Antibody mutations at a chorismate mutase surface

The target is a Streptomyces chorismate mutase: MTTHVVETTGRGNACADLAALDDQIIALLARRRELAQGLPMPPGPRAVDPAYTGAVRDTTLRYVDGLGSGGELVARSVLVLCHSGGERD

The starting binder is an antibody Fv: VH: EVQLVQSGAEVKKPGSSVKVSCKASGGTFSQYLYSWVRQAPGQGLEWMGAIFRAIDYINYAQKFQGRVTITADESTSTAYMELSSLRSEDTAVYYCARSDNFLGPLDYWGQGTLVTVSS VL: NFMLTQPHSVSESPGKTVTISCTRSSGSIGKAYVQWYQQRPGSAPTTVIYENSKRPSGVPDRFSGSIDSSSNSASLTISGLKTEDEADYYCQSADFGDDEAIFGGGTKLTVL

Predicted complex (target, then binder):
């Protein structure tokens, strides 16, 4: 009886491939958070900062343009994750 | 269950200010977008602005820029809308409403707060 | 900013079908979601259609929404009209330029 040796190097099942891709996504999100936290804080709740509200809008539209309607939920989650200030304190 | 409970009706003189509160329950307050929408008697709905506390996002409709201030107190799960320099045309029911997304619907509404501006 | 124009009123008999239009004055209707709200006298609005054509849980399937890029408009269609459908109906969409929510002027539906 002959048995074929199946080489698994460089190929995984779909679940292992997704896990590896998720690790890459997590690393990019962590990097995005570092960069976002280096930006100036918004001026506070009494004043609208048009540059900040524009950046929130532009980010949201970028995710929707690239990912479709579900991209808005992704953008919202990314913005919450990456927000400097209140979450750390 | 989500509930938005607003402060009671107010009668104001022209030139004064009003501050309406909206206490939210159900879910984590800072994770949702809260809008203020008003409706003059016999008229349509008019969006005034919104706050999303989790990212310190505040925006106002251009019509109300300079007269409206929207704030929130996360510790009491309460949003506030203050409208200054009141005129008779500001007589309206003021609603708070919650949405989960910037582009999504306003799915949860408060009971409304009647503000009457008269001399 | 843009405007959303609705007919002031529409009426139709029970069991029939009515369509309420919502025409966008500038920018494409298809670039932002259209929501539809029902408001009965003395009550806050409730969502009957979101994301152009989706129904929230509990809204009957006789309510439907659509968009039409050629006329730059959205439509709310209510089939099998019932007397409890008598209400004001508002469309709503976003202005991406100013990040504002814009409501239509509202349509009073009378069920005769």
């Amino acid at each position: 009886m002959t048995t074929h040796v199946v080489e698994t190097t460089g190929r995984g099942n779909a679940c292992a491939d997704l896990a590896a891709l998720d690790d890459q996504i997590i690393a990019l999100l962590a990097r995005r958070r570092e960069l976002a936290q280096g930006l100036p804080m918004p001026p506070g709740p009494r004043a609208v900062d048009p540059a900040y509200t524009g950046a929130v809008r532009d980010t949201t539209l970028r995710y929707v343009d690239g990912l479709g309607s579900g991209g808005e939920l992704v953008a919202r989650s990314v913005l919450v994750l990456c927000h400097s200030g209140g979450e750390r304190d | 269950e989500v509930q938005l409970v607003q402060s009671g009706a107010e009668v104001k003189k022209p030139g004064s200010s009003v501050k309406v509160s909206c206490k939210a329950s159900g879910g984590t307050f800072s994770q949702y977008l809260y809008s203020w929408v008003r409706q003059a008697p016999g008229q349509g709905l008019e969006w005034m602005g919104a706050i999303f506390r989790a990212i310190d996002y505040i925006n106002y409709a251009q019509k109300f820029q300079g007269r409206v201030t929207i704030t929130a107190d996360e510790s009491t799960s309460t949003a506030y809308m203050e409208l200054s320099s009141l005129r008779s045309e500001d007589t309206a029911v003021y609603y708070c409403a919650r949405s989960d997304n910037f582009l999504g619907p306003l799915d949860y509404w408060g009971q409304g707060t009647l503000v009457t501006v008269s001399s | 900013n843009f405007m959303l124009t609705q007919p002031h009123s529409v009426s139709e008999s029970p069991g029939k079908t009515v369509t309420i239009s919502c025409t966008r004055s500038s920018g494409s209707i298809g670039k932002a979601y259209v929501q539809w709200y029902q408001q009965r006298p003395g009550s806050a609005p409730t969502t009957v259609i979101y994301e152009n054509s989706k129904r929230p849980s509990g809204v009957p399937d006789r309510f439907s929404g659509s968009i039409d890029s050629s006329s730059n408009s959205a439509s709310l269609t209510i089939s099998g009209l019932k007397t409890e459908d008598e209400a004001d109906y508002y469309c709503q969409s976003a202005d991406f330029g100013d990040d504002e929510a814009i409501f239509g002027g509202g349509t009073k539906l009378t069920v005769l």

The site is mostly helical, running from Tyr52 to Val64 and from Ser69 to Val80, with loop residues Arg46, Ala47, Val48 and His83 alongside. Numbering is sequential along each chain. Antibody residues are marked heavy or light, and unmarked residues belong to the target.

All structures and binding effects here are model predictions, so experiments might show something different. Each mutant is compared with the parent sequence, meaning the best design up to that point.

What does light F96Y do in CDR-L3? It is computed to be favorable and enters the parent sequence. The phenylalanine rests on Leu61 and has a backbone hydrogen bond to Arg57. The tyrosine instead lies against Thr60, Val64 and Glu72 and hydrogen bonds to Glu72, which suggests that its hydroxyl anchors the ring in a new place. Heavy Asn59 also gains a bond to Arg57, though some heavy-chain packing is lost.

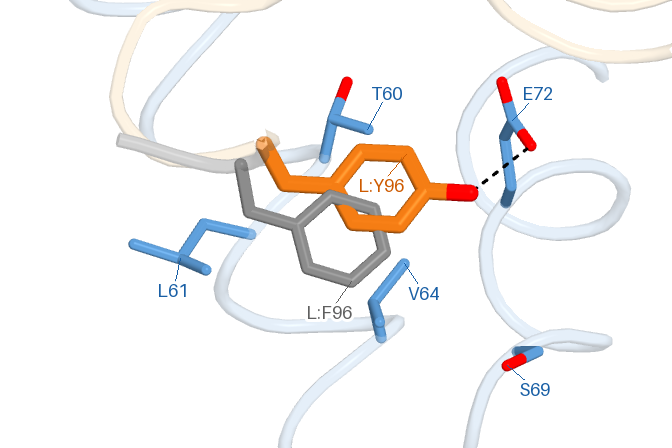
Light F96Y near Thr60, Val64 and Glu72, with the old side chain in gray overlaid on the new pose, the new one in orange and target residues in blue. The close-ups each come from a single predicted structure, whose polar contacts are dashed; the description keeps to bonds found in a majority of the models.

How does heavy A54W fare in CDR-H2? It is computed to be unfavorable. Alanine only grazes Val80 and His83. Tryptophan packs against Val80, but heavy Asp56 loses its hydrogen bond and packing with His83, so the bulky ring may disturb its neighbor.

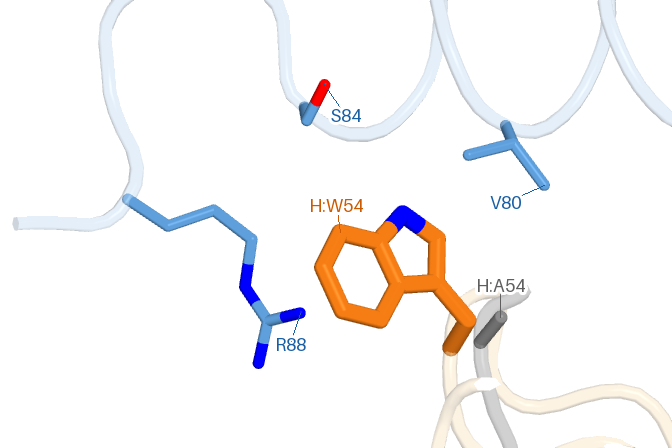
Heavy A54W with Val80, Ser84 and Arg88.

What about heavy Y57F with heavy N101G? The pair is computed to be unfavorable. Either ring covers Thr53 and Val56, and glycine gives up only a faint touch on Leu73. These contacts do not explain the result.

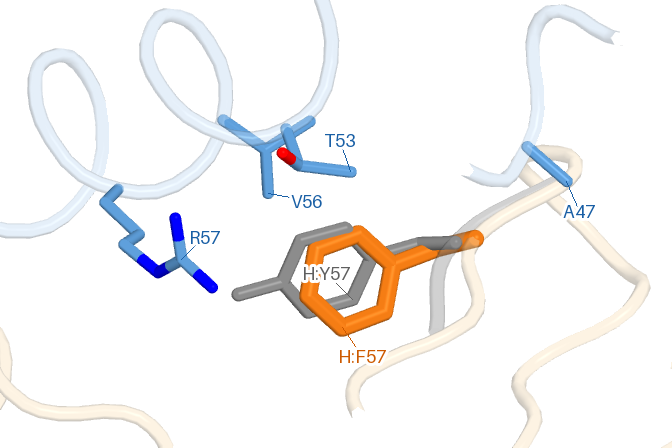
Heavy Y57F with Thr53, Val56 and Arg57.

What follows from heavy I55V and D56T? This mutant is computed to be strongly unfavorable, with no reliable bound arrangement. In the parent sequence, the isoleucine sits among Val56, Leu79, Val80 and His83, while the aspartate bonds to His83 and pairs with Arg88. Less hydrophobic bulk, the missing charge or both could be responsible.

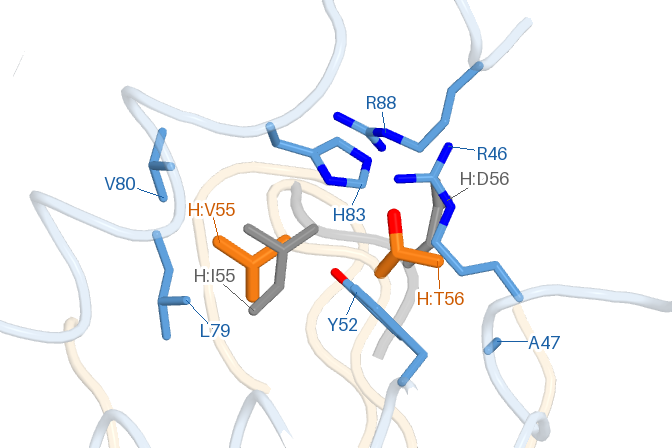
Heavy I55V and D56T, laid onto the parent pose near Leu79, Val80, His83 and Arg88.

How does light Y96K compare? Lysine is computed to be unfavorable. It contacts Leu61 in place of Thr60, Val64 and Glu72, and the antibody shifts. Despite its positive charge it does not pair with Glu72, so this spot seems better suited to a hydroxyl-bearing ring.

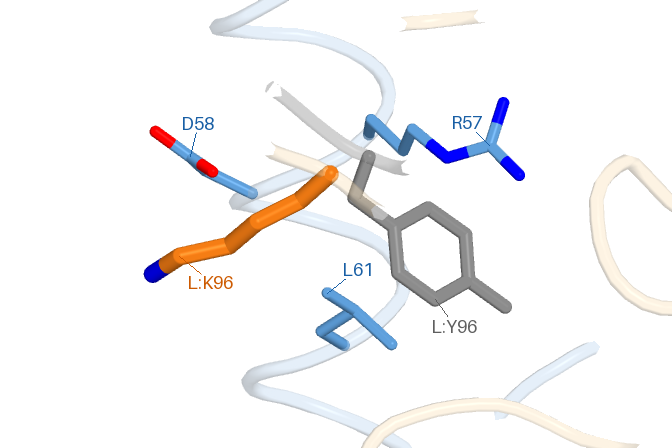
Light Y96K near Arg57 and Leu61, with the old binder overlaid on the new pose.

What happens with heavy Y57D and L103D? They are computed to be highly unfavorable, and the antibody cannot be placed with confidence. The tyrosine normally covers Thr53 and Val56, and the leucine makes a backbone hydrogen bond to Glu72. Losing the ring and putting an acid near that glutamate are both plausible costs.

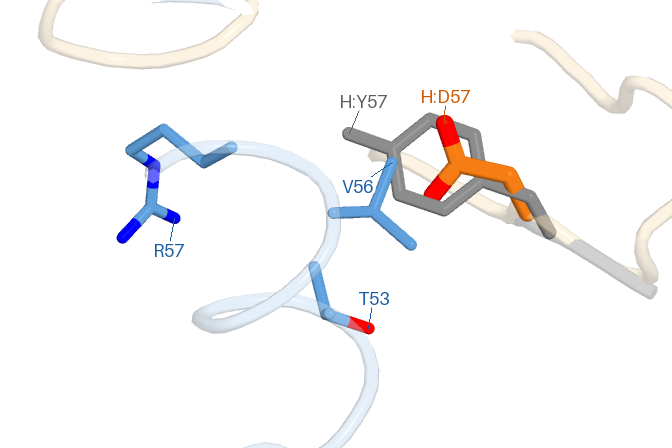
Heavy Y57D with Thr53, Val56 and Arg57.

What comes of combining heavy R53S, Y57F, N101G and G104Y? The set is computed to be strongly unfavorable. Serine removes a positive charge near Arg88, and the phenylalanine and glycine change few contacts. Heavy Tyr104, replacing a residue with no steady partner, reaches Glu72, Leu73 and the Ser69 backbone. However, heavy Phe102 and light Tyr96 stop packing against Glu72, and heavy Asn59 loses Arg57. The new contacts may displace more useful ones.

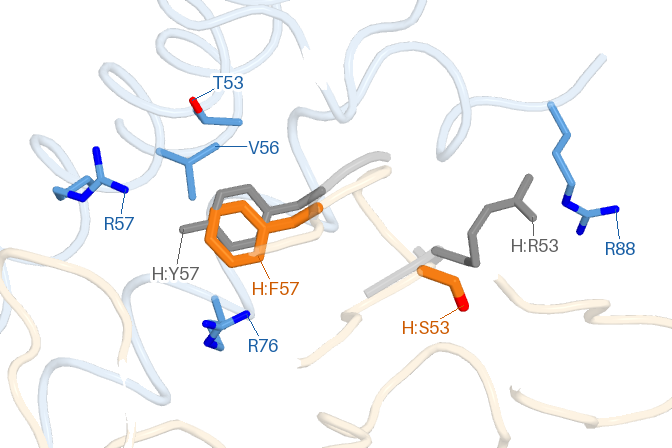
Heavy Y57F and R53S with Thr53, Val56, Arg76 and Arg88.

What does heavy R53P do alone? It is computed to be unfavorable. Proline removes the like charge near Arg88 and brushes Arg46, but the bond from heavy Asn59 to Arg57 disappears. Its constrained backbone may alter CDR-H2, or the arginine may help support that loop.

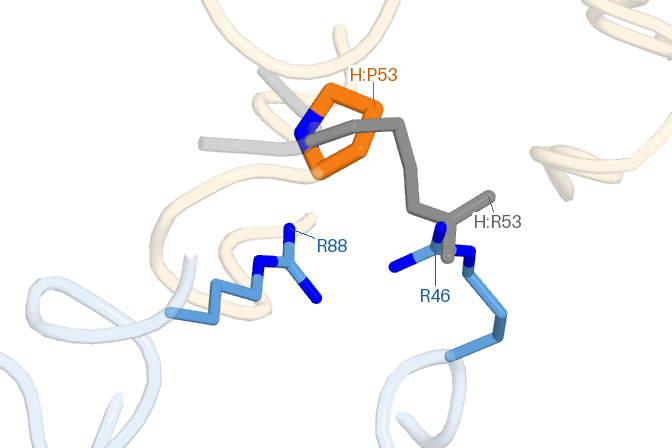
Heavy R53P with Arg46 and Arg88.

How do heavy D100I and light D98K fare together? They are computed to be favorable, and both join the parent sequence. Heavy position 100 keeps its backbone bond to Arg76, and light position 98 still just grazes Arg57. The contacts offer no explanation, and neither mutation can be credited alone.

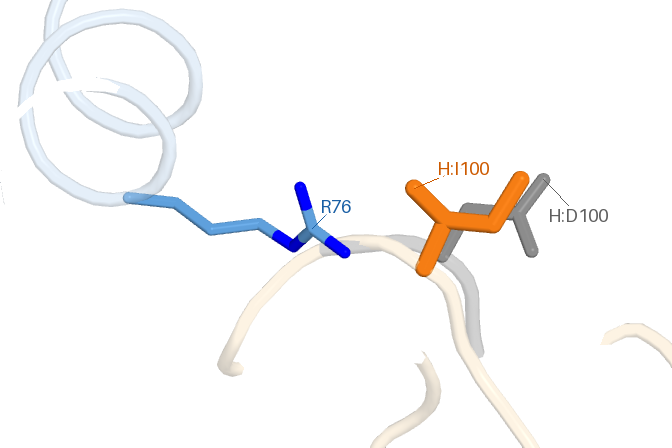
Heavy D100I with Arg76.

What about heavy Y57R with light A32E? This pair is computed to be highly unfavorable and yields no dependable pose. A flexible cation replaces the ring on Thr53 and Val56, while a longer, acidic residue replaces the CDR-L1 alanine that has a backbone bond to Ser69. Either could spoil a close fit.

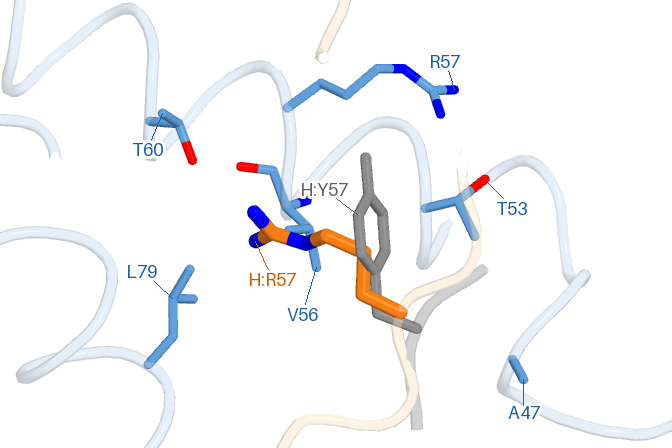
Heavy Y57R, laid onto the parent pose near Thr53, Val56 and Arg57.

What is the effect of light G97W and D99Q? It is computed to be roughly neutral, so the parent sequence stays. Tryptophan packs against Arg57 and Leu61, which glycine only skims, and glutamine keeps the aspartate's contact with Arg57. Losses in CDR-H2, including the salt bridge to Arg46 and the backbone bond to Ala47, may offset the added packing.

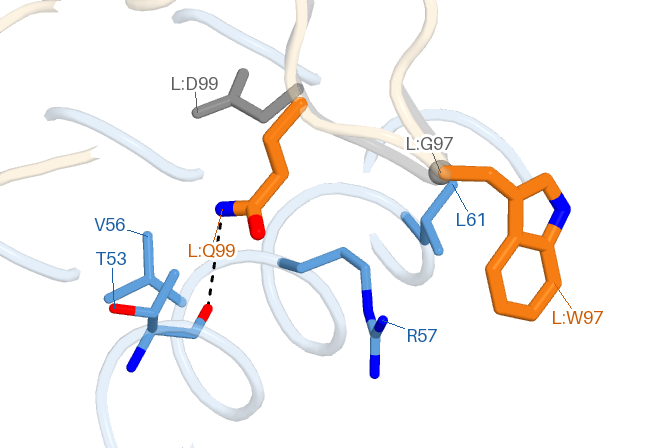
Light D99Q and G97W with Arg57 and Leu61.

Where do heavy Q31M, R53P, A54G and N101G lead? The mutant is computed to be strongly unfavorable, with its placement uncertain. The original glutamine has a backbone bond to Arg76 and the asparagine rests on Glu72, while the arginine and alanine make little contact. A proline and two glycines could change the loop shapes, but their effects cannot be separated.

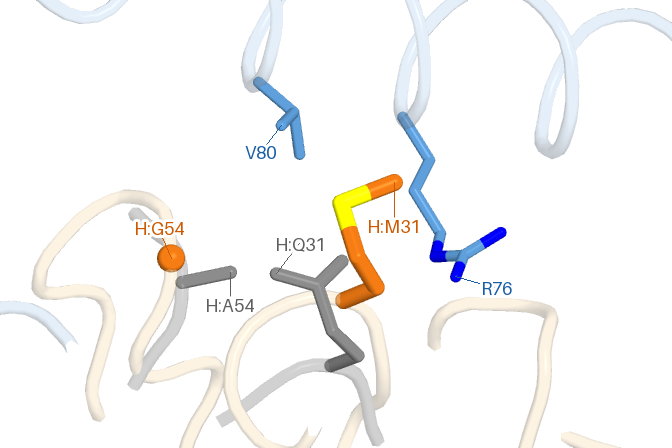
Heavy Q31M and A54G with Arg76 and Val80.

How do heavy I58T, N101L and F102L behave with light Y96D? Together they are computed to be highly unfavorable, and the pose moves. Heavy Thr58 lacks the isoleucine's backbone bond to Ala47. Heavy Leu102 loses the ring's packing with Val56, Glu72, Arg76 and Leu79, and light Asp96 leaves Thr60, Val64 and Glu72 for Arg57 and Leu61. Heavy Leu101 adds Leu73, apparently too little to compensate.

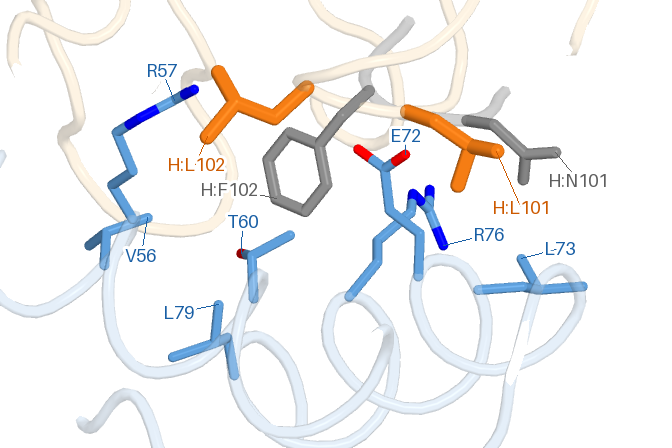
Heavy F102L and N101L with Glu72, Leu73, Arg76 and Leu79.

What happens with heavy D56Y, F102I and L103R plus light G97D? The combination is computed to be strongly unfavorable, and no trustworthy complex emerges. It removes the aspartate that engages Arg46 and His83, along with the broadly packed CDR-H3 ring. These are plausible causes, although new charges at the other two, barely contacting positions may also matter.

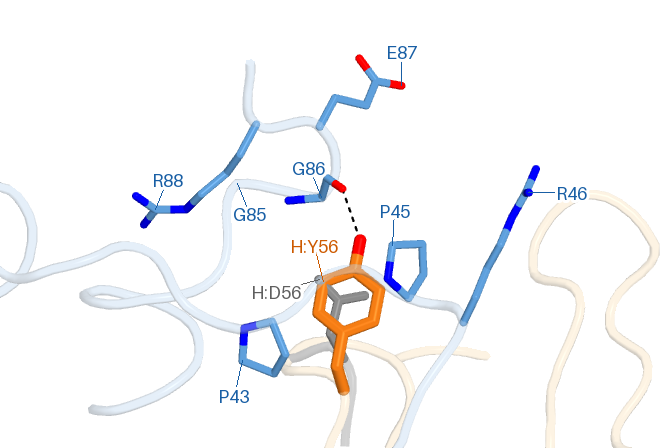
Heavy D56Y with Pro45, Arg46 and Arg88.

What about heavy I100D, N101G and P105A plus light G97R? This set is computed to be favorable and becomes the parent sequence. The backbone bond to Arg76 passes from heavy position 100 to heavy Gly101, which gives up the asparagine's packing on Glu72. Heavy position 105 has no steady contact before or after, and light Arg97 only brushes Leu61. CDR-H3 may settle differently, but heavy N101G also appears in unfavorable mutants, so the credit belongs to the set.

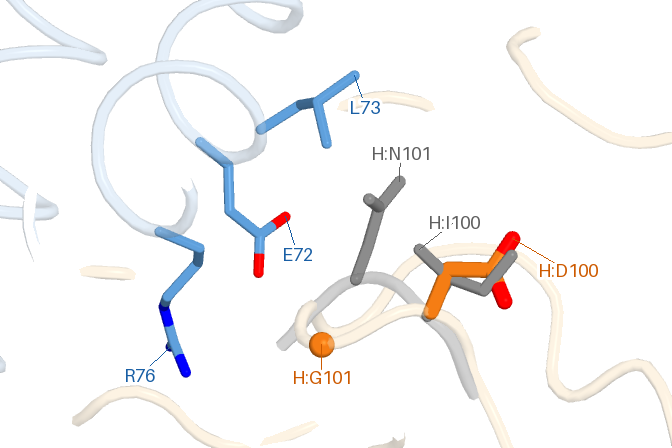
Heavy N101G and I100D with Glu72, Leu73 and Arg76.

What results from heavy F52Y, I55N and G101T with light Y33V? The mutant is computed to be highly unfavorable and has no well-defined pose. It adds polarity where heavy Phe52 and heavy Ile55 meet the hydrophobic surface around Val80, replaces the glycine bonded to Arg76, and removes a ring from Ser69 and Gly70. Any of these could contribute.

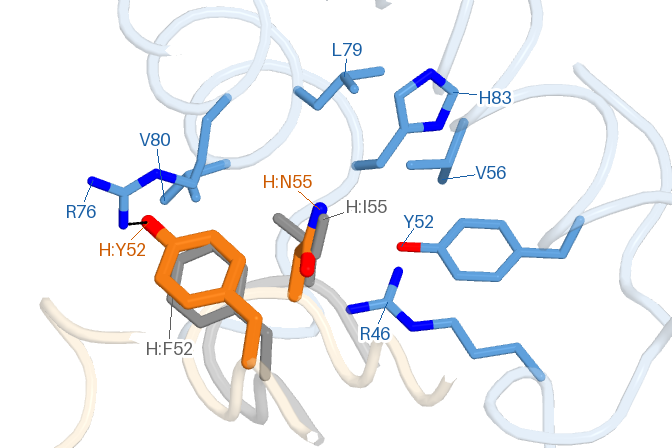
Heavy I55N and F52Y with Tyr52, Leu79, Val80 and His83.

How do heavy G101Q and light Y33L fare? They are computed to be unfavorable. Glutamine loses the backbone bond to Arg76 and only grazes that residue and Leu73. Leucine keeps the tyrosine's contact with Ser69 but not Gly70, and light Gly30 and light Ala32 lose their backbone bonds to Ser69. Both loops appear to fit less closely.

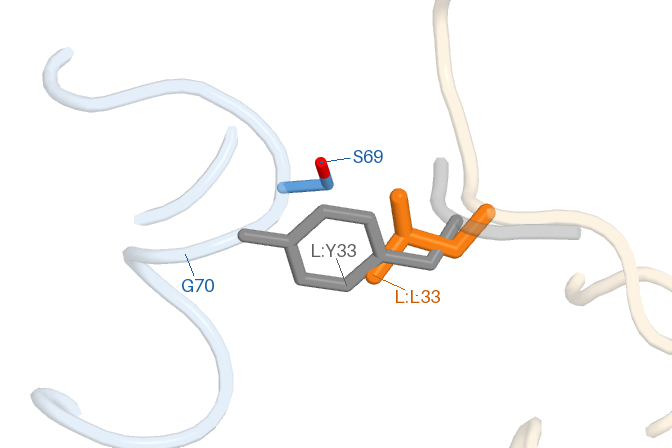
Light Y33L with Ser69 and Gly70.

The best design overall carries heavy N101G and P105A with light F96Y, G97R and D98K, while heavy position 100 is back to aspartate. It is computed to be far more favorable than the start, with a confidently modelled interface.

Its sequence is: VH: EVQLVQSGAEVKKPGSSVKVSCKASGGTFSQYLYSWVRQAPGQGLEWMGAIFRAIDYINYAQKFQGRVTITADESTSTAYMELSSLRSEDTAVYYCARSDGFLGALDYWGQGTLVTVSS VL: NFMLTQPHSVSESPGKTVTISCTRSSGSIGKAYVQWYQQRPGSAPTTVIYENSKRPSGVPDRFSGSIDSSSNSASLTISGLKTEDEADYYCQSADYRKDEAIFGGGTKLTVL

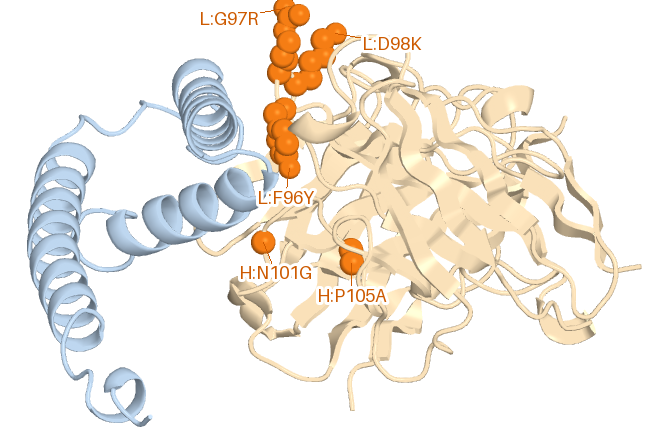
The final complex, with the target in pale blue, the antibody in pale orange and side chains that differ from the start as orange spheres.

Against this target, the predictions favor a CDR-H2 with hydrophobic heavy Phe52 and heavy Ile55 around Val80, acidic heavy Asp56 beside Arg46 and His83, and heavy Tyr57 over Thr53 and Val56. Heavy Ile58 and heavy Asn59 add hydrogen bonds to Ala47 and Arg57. In CDR-H3, they favor aromatic heavy Phe102 against Glu72 and Leu73, flanked by backbone bonds to Arg76 and Glu72, with glycine suiting heavy position 101 in the final setting. Most of these preferences are inferred from contacts and combined mutations.

The clearest single predicted preference is light Tyr96, whose ring and hydroxyl suit Thr60, Val64 and Glu72. The models also favor keeping light Tyr33 and the CDR-L1 backbone against Ser69. They argue against tryptophan at heavy position 54, proline at heavy position 53, charged replacements for the contacting aromatic rings, and added bulk that costs existing hydrogen bonds.